Designing a minibinder against a Clostridium Mov34/MPN/PAD-1 family protein

A phenylalanine sits between two arginines at the edge of a target loop, offering a greasy ring in positively charged surroundings. It marks our site on a Mov34/MPN/PAD-1 family protein from Clostridium, which we approach with an 88-residue minibinder. All structures and binding effects here are computed estimates, untested by experiment.

Target sequence: MKDVVYVDLKYRIDDINFIINKDVIIKLNEYKQKYYSDPESGGLLLGRTDIHGNTKIIDITVPLEGDIQSRFRFLRKSNKHKDILAEAKKRCLYFKGNWHTHPINIPNPSWVDIMSWRKTLKNCKPGESRYAFFIIIGIAEIRVWSGDINTKEIKEAKLI

Starting binder: GDEGVRIDMNFFLAEEPNEAVFAAEVINRETGEKVYVAVDAAGRITKLNLDNPAGRELLRRALRILVAEGEISPEDRVYKIIREEIDQ

The binder's first strand runs along target F72 and R73, while its other strands face a target helix bearing W111 and M115. Each candidate is made from, and compared with, the best design so far.

What's the binding verdict on E to L at position 69 with E to V at position 71?

Result: Unfavorable, with far weaker predicted binding. Binder E69, in the first helix, forms a salt bridge with target R71. Binder E71, in the following loop, pairs with target R73 and hydrogen bonds to S70. Both also lean on target F72. Neither hydrophobic replacement keeps a steady contact and the binder shifts, suggesting that the acids help position it.

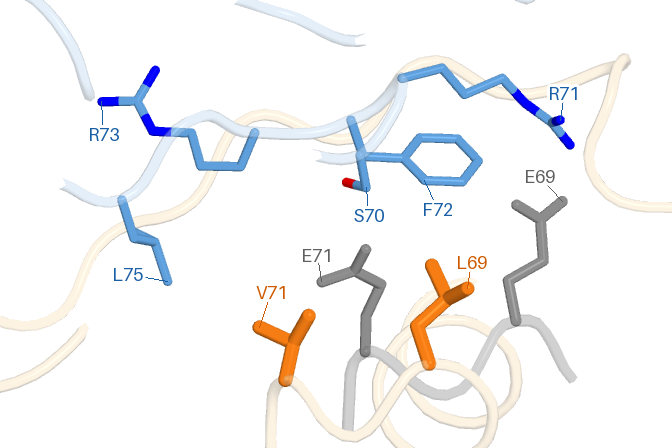
E to L at position 69 and E to V at position 71 near target S70, R71, F72 and R73, with old side chains gray, new ones orange and target residues blue. In every panel, a dashed line is a polar contact in that particular model; some don't hold up in repeat predictions, and the text doesn't count them.

Could F to K at position 11 with L to Q at position 48 boost affinity?

Result: No, predicted binding falls. Binder F11, in the first strand, rests against target R73, where lysine brings a potentially repulsive positive charge. In the fourth strand, glutamine nearly gives up leucine's contact with target W111. Either change could be responsible.

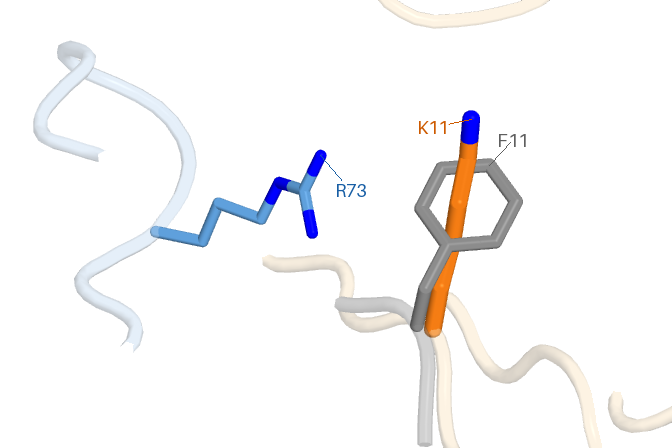
F to K at position 11, beside target R73.

What do E to G at position 25 and Y to I at position 36 do to binding?

Result: They impair it in the model. Binder E25, in the second strand, lies against target S110 and W111 and hydrogen bonds to the W111 backbone. Glycine, lacking a side chain, only grazes target V112. The third-strand isoleucine still meets W111, so the glycine is the likelier culprit.

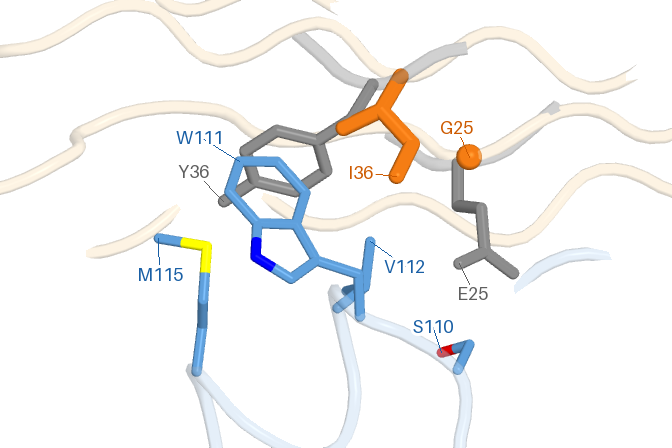
E to G at position 25 and Y to I at position 36, with target S110, W111, V112 and M115.

Does F to W at position 12 with L to E at position 13 strengthen binding?

Result: Yes, predicted binding strengthens, and both substitutions carry forward. Binder F12, in the first strand, touches target M115 and S116; the larger tryptophan also reaches V112 and K119. That broader coverage of the helix plausibly outweighs the loss of a backbone hydrogen bond between binder loop position 13 and target K119.

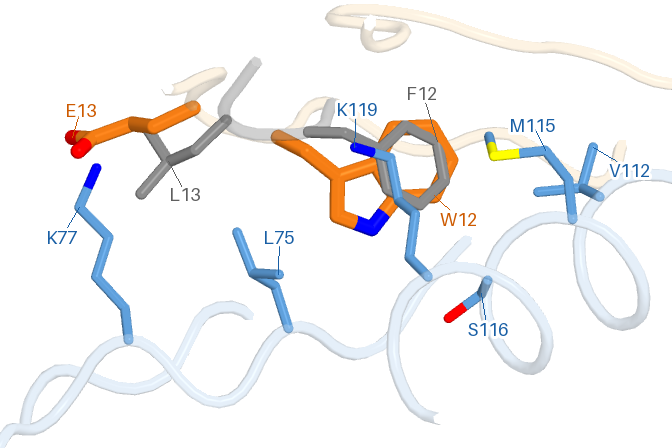
F to W at position 12 and L to E at position 13, with target V112, M115, S116 and K119.

What would you expect from R to K at position 6 with E to K at position 13?

Result: Expect much weaker binding. Binder R6, in the first strand, brushes target Y36, H102 and I104, whereas lysine settles on that tyrosine alone. Position 13 only skims target K119 before and after. Reversing its charge near a lysine may be costly, but these contacts hardly explain so large a drop.

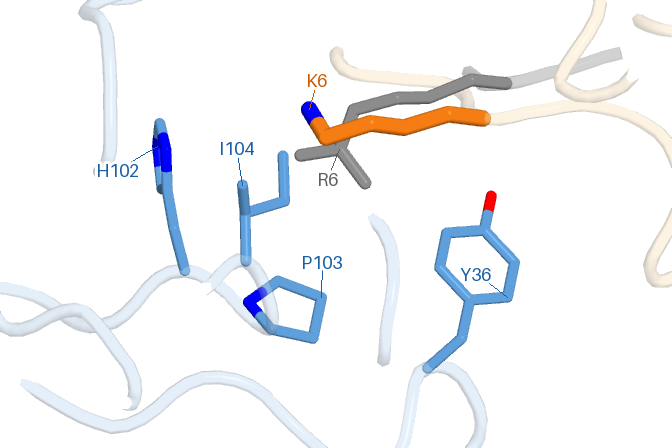
R to K at position 6, with target Y36, H102, P103 and I104.

Would N to Q at position 10 with L to I at position 66 hurt how the binder sticks?

Result: No, they are predicted to help, and both are kept. In the first strand, glutamine preserves asparagine's hydrogen bonds to target R73 and the F74 backbone. In the helix, isoleucine meets target F72 as leucine does. Binder F11 gains contact with target R73, and binder W12 a hydrogen bond to target S116, so the benefit may come from subtly reseating the strand.

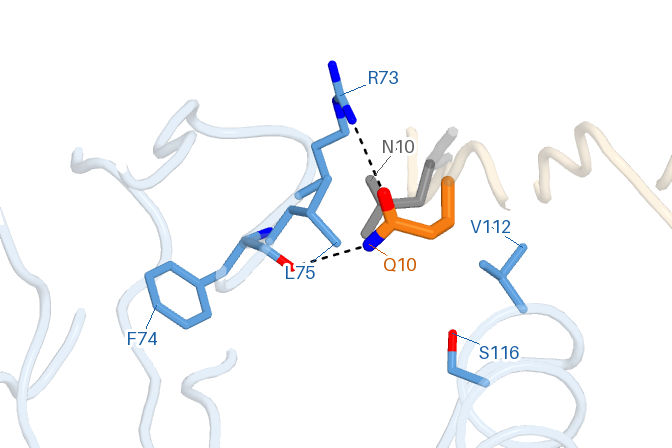
N to Q at position 10, with target R73, F74 and L75.

What's the verdict on R to I at position 6 with A to F at position 23?

Result: Unfavorable, with far weaker binding predicted. Binder R6 now lies against target Y36 and I104 and hydrogen bonds to H102, while binder A23, in the second strand, grazes target V112 and M115. Isoleucine cannot make that side-chain bond and phenylalanine might crowd the helix, but this is conjecture because the candidate cannot be placed reliably.

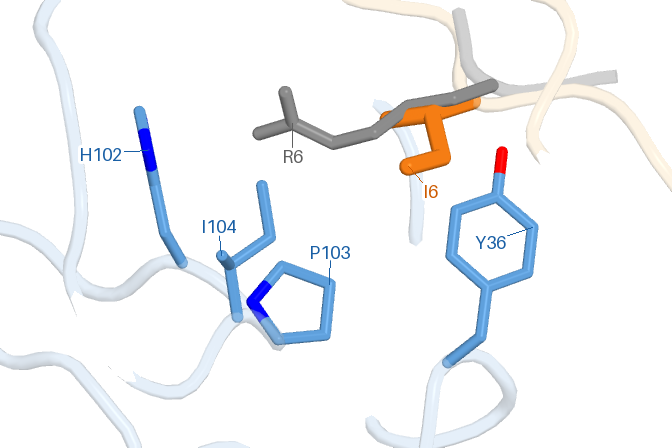
R to I at position 6, with target Y36, H102, P103 and I104.

Could I to V at position 7 with E to D at position 71 boost affinity?

Result: No, computed binding drops sharply. Valine, in the first strand, still touches target F72 but loses a backbone hydrogen bond to target Y36. Aspartate keeps the links to target S70 and R73 but no longer reaches F72. Binder E25, K34 and L48 also stop pressing on target W111. Preserving charge and greasiness is apparently insufficient when both side chains shorten.

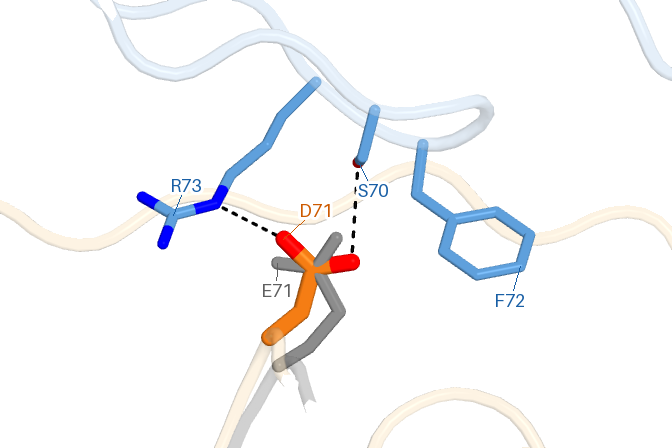
E to D at position 71, with target S70, F72 and R73.

What do I to V at position 7 and I to L at position 66 do to binding?

Result: They leave predicted binding about unchanged, and neither is adopted. Both residues still touch target F72, although the backbone bond to target Y36 again disappears. Valine seems tolerable here, which points toward aspartate as the previous candidate's main problem.

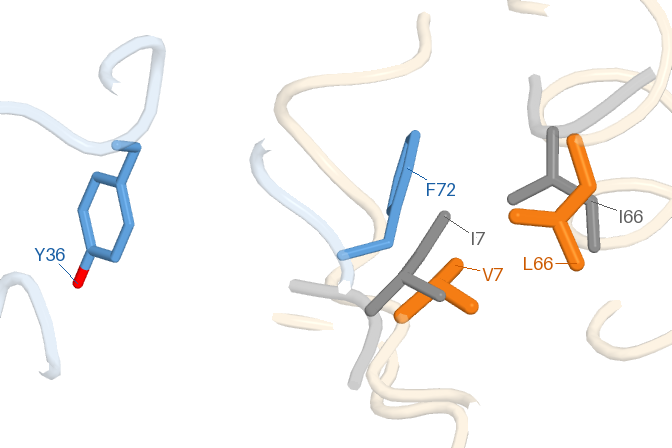
I to V at position 7 and I to L at position 66, with target Y36 and F72.

Does E to R at position 19 with Y to F at position 36 strengthen binding?

Result: No, modeled binding gets far weaker. Binder E19, in a loop, forms a salt bridge with target K122, while arginine finds no steady partner. Phenylalanine keeps tyrosine's contact with target W111, making the charge reversal the more plausible cause.

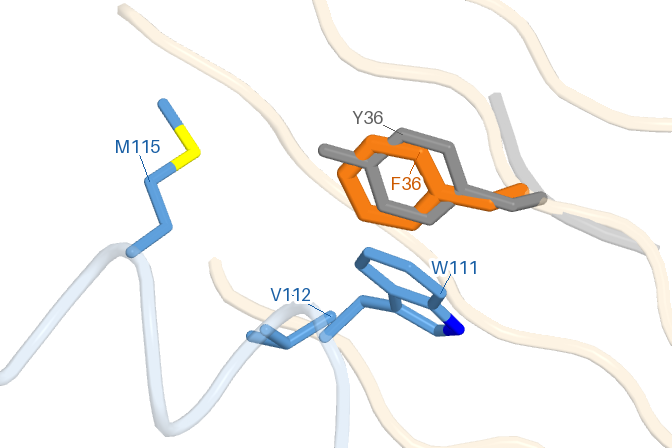
Y to F at binder position 36, with target W111, V112 and M115.

What would you expect from E to K at position 69 with E to A at position 71?

Result: Expect far weaker binding. Both replacements touch target F72, but the salt bridges to target R71 and R73 and the hydrogen bond to S70 vanish. Binder M9 and Q10 also lose their hydrogen bonds to the target backbone. Touching the ring without pairing with the arginines appears inadequate.

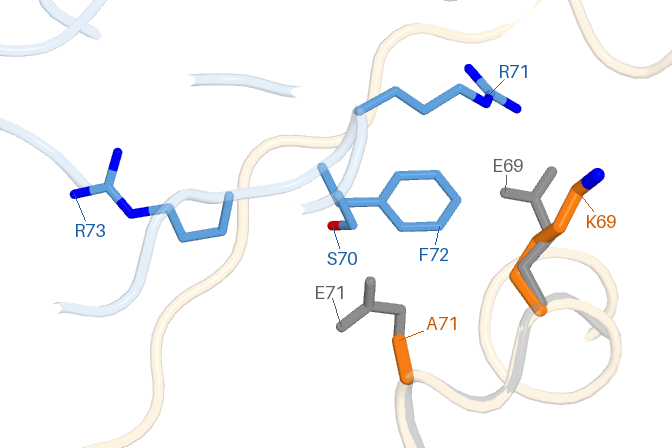
E to K at position 69 and E to A at position 71, with target S70, R71, F72 and R73.

Would Q to Y at position 10 with E to K at position 19 hurt binding?

Result: Yes, they are predicted to hurt badly. No trustworthy bound arrangement emerges, so we can reason only from the old contacts. A bulky tyrosine may disrupt glutamine's hydrogen bonds to target R73 and F74, and lysine would offer target K122 a like charge in place of a salt bridge.

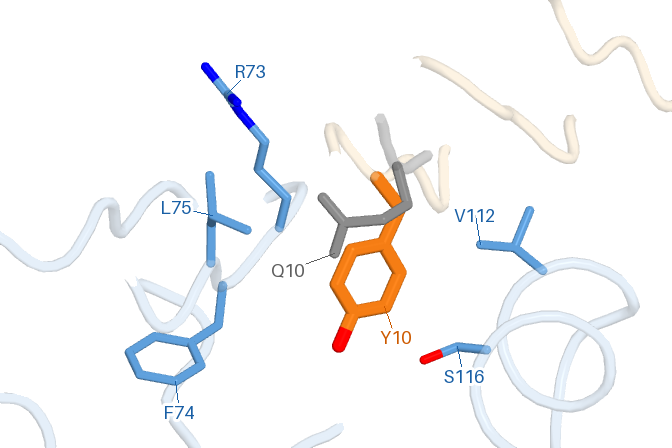
Q to Y at position 10, with target R73, F74 and L75.

What's the verdict on D to L at position 8 with E to W at position 19?

Result: Unfavorable, with much weaker predicted binding. Binder D8, in the first strand, sits near the target acids E40 and D113, but also hydrogen bonds to target S110. Leucine would remove that bond along with any repulsion, and tryptophan cannot form a salt bridge with target K122. The candidate's placement is too uncertain to show new contacts.

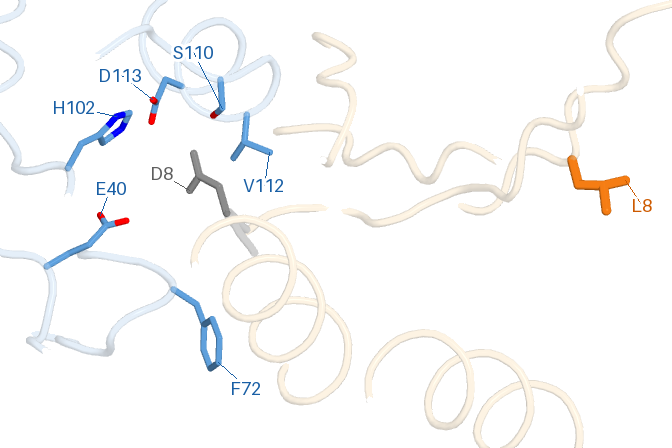
D to L at position 8, laid onto the earlier design's pose, with target E40, S110 and D113.

Could G to D at position 4 with I to T at position 27 boost affinity?

Result: Yes, predicted binding improves, and both carry forward. Neither position 4, in a loop, nor position 27, in the second strand, steadily touches the target before or after. Elsewhere, binder A23 gains contact with target W111 and M115, and binder Q10 settles against target R73, while some other contacts with W111 and the bond to target H102 fade. The effect may be indirect; the contacts leave it unexplained.

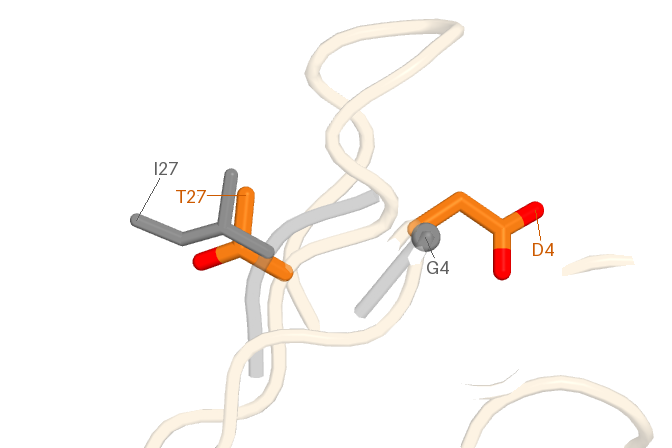
G to D at position 4 and I to T at position 27, with no target residue close enough to draw.

What do D to Y at position 8 and E to K at position 71 do to binding?

Result: They greatly impair predicted binding. Tyrosine removes the like charge near target E40 and spreads across target H102, S110 and V112. Lysine, however, keeps only target F72, losing S70 and R73. Those losses probably matter, though we cannot tell whether tyrosine alone would help or harm.

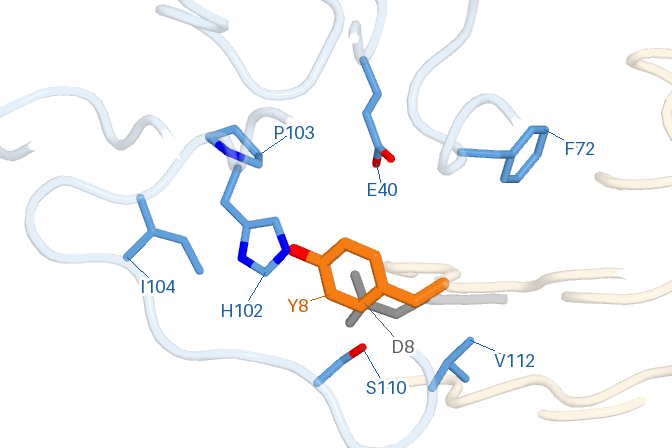
D to Y at position 8, with target E40, H102, S110 and V112.

Does I to V at position 7 with E to P at position 69 strengthen binding?

Result: No, computed binding gets far weaker. Valine behaves as before, keeping target F72 and losing the bond to target Y36. Proline abandons target R71 and F72 and may distort the binder's helix, while binder Q10 loses its hold on target R73 and F74. Given the earlier tolerance of valine, suspicion falls on proline.

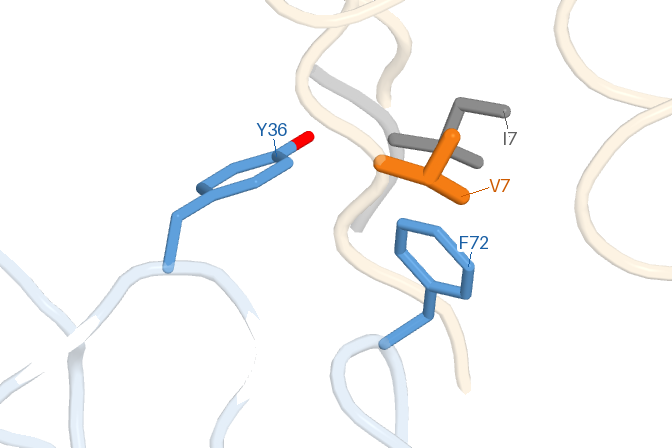
I to V at position 7, with target Y36 and F72.

What would you expect from E to L at position 69 with E to Q at position 71?

Result: Expect much weaker binding. Leucine makes no lasting contact, and glutamine manages only a backbone hydrogen bond to target R73. Both salt bridges go, as does the backbone pairing of binder M9 with target F72. Glutamine is about glutamate's size, which suggests that charge matters, although the accompanying leucine clouds the comparison.

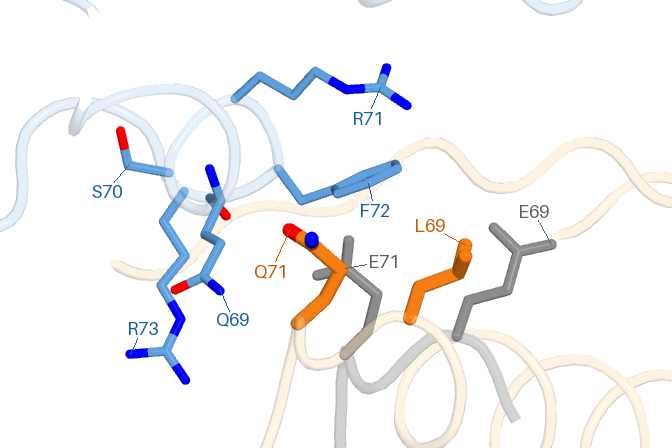
E to L at position 69 and E to Q at position 71, with target S70, R71, F72 and R73.

The best design overall combines G to D at position 4, N to Q at position 10, F to W at position 12, L to E at position 13, I to T at position 27 and L to I at position 66. It is predicted to bind far better than the start, with a confidently modeled interface.

Final binder: GDEDVRIDMQFWEAEEPNEAVFAAEVTNRETGEKVYVAVDAAGRITKLNLDNPAGRELLRRALRIIVAEGEISPEDRVYKIIREEIDQ

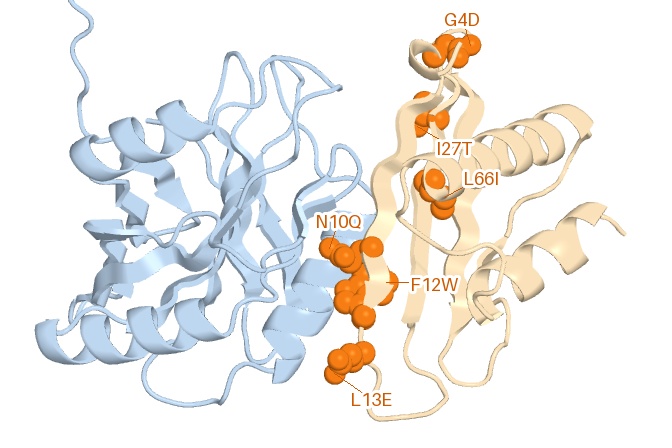
The final complex, with the target pale blue, the binder pale orange and side chains that differ from the start as orange spheres.

So what does this target want from a binder? The predictions favor a first strand that pairs its backbone with target F72, with hydrophobic binder residues 7, 9, 65 and 66 around that ring. They favor glutamates at positions 69 and 71, long enough to touch the ring while pairing with target R71 and R73. Along the strand, they favor arginine at 6, a hydrogen-bonding amide at 10, phenylalanine at 11 and a broad aromatic at 12 against the target helix. Facing that helix, they also favor an acid at 19 for target K122, a small residue at 23 and glutamate at 25 for the backbone of target W111.

The predictions discourage removing the acids at binder positions 19, 69 and 71, shortening the one at 71, setting positive charges against the target's arginines and lysines, and putting bulky hydrophobic groups at 8 or 23. Because every candidate changes two positions, each single-position preference remains an inference.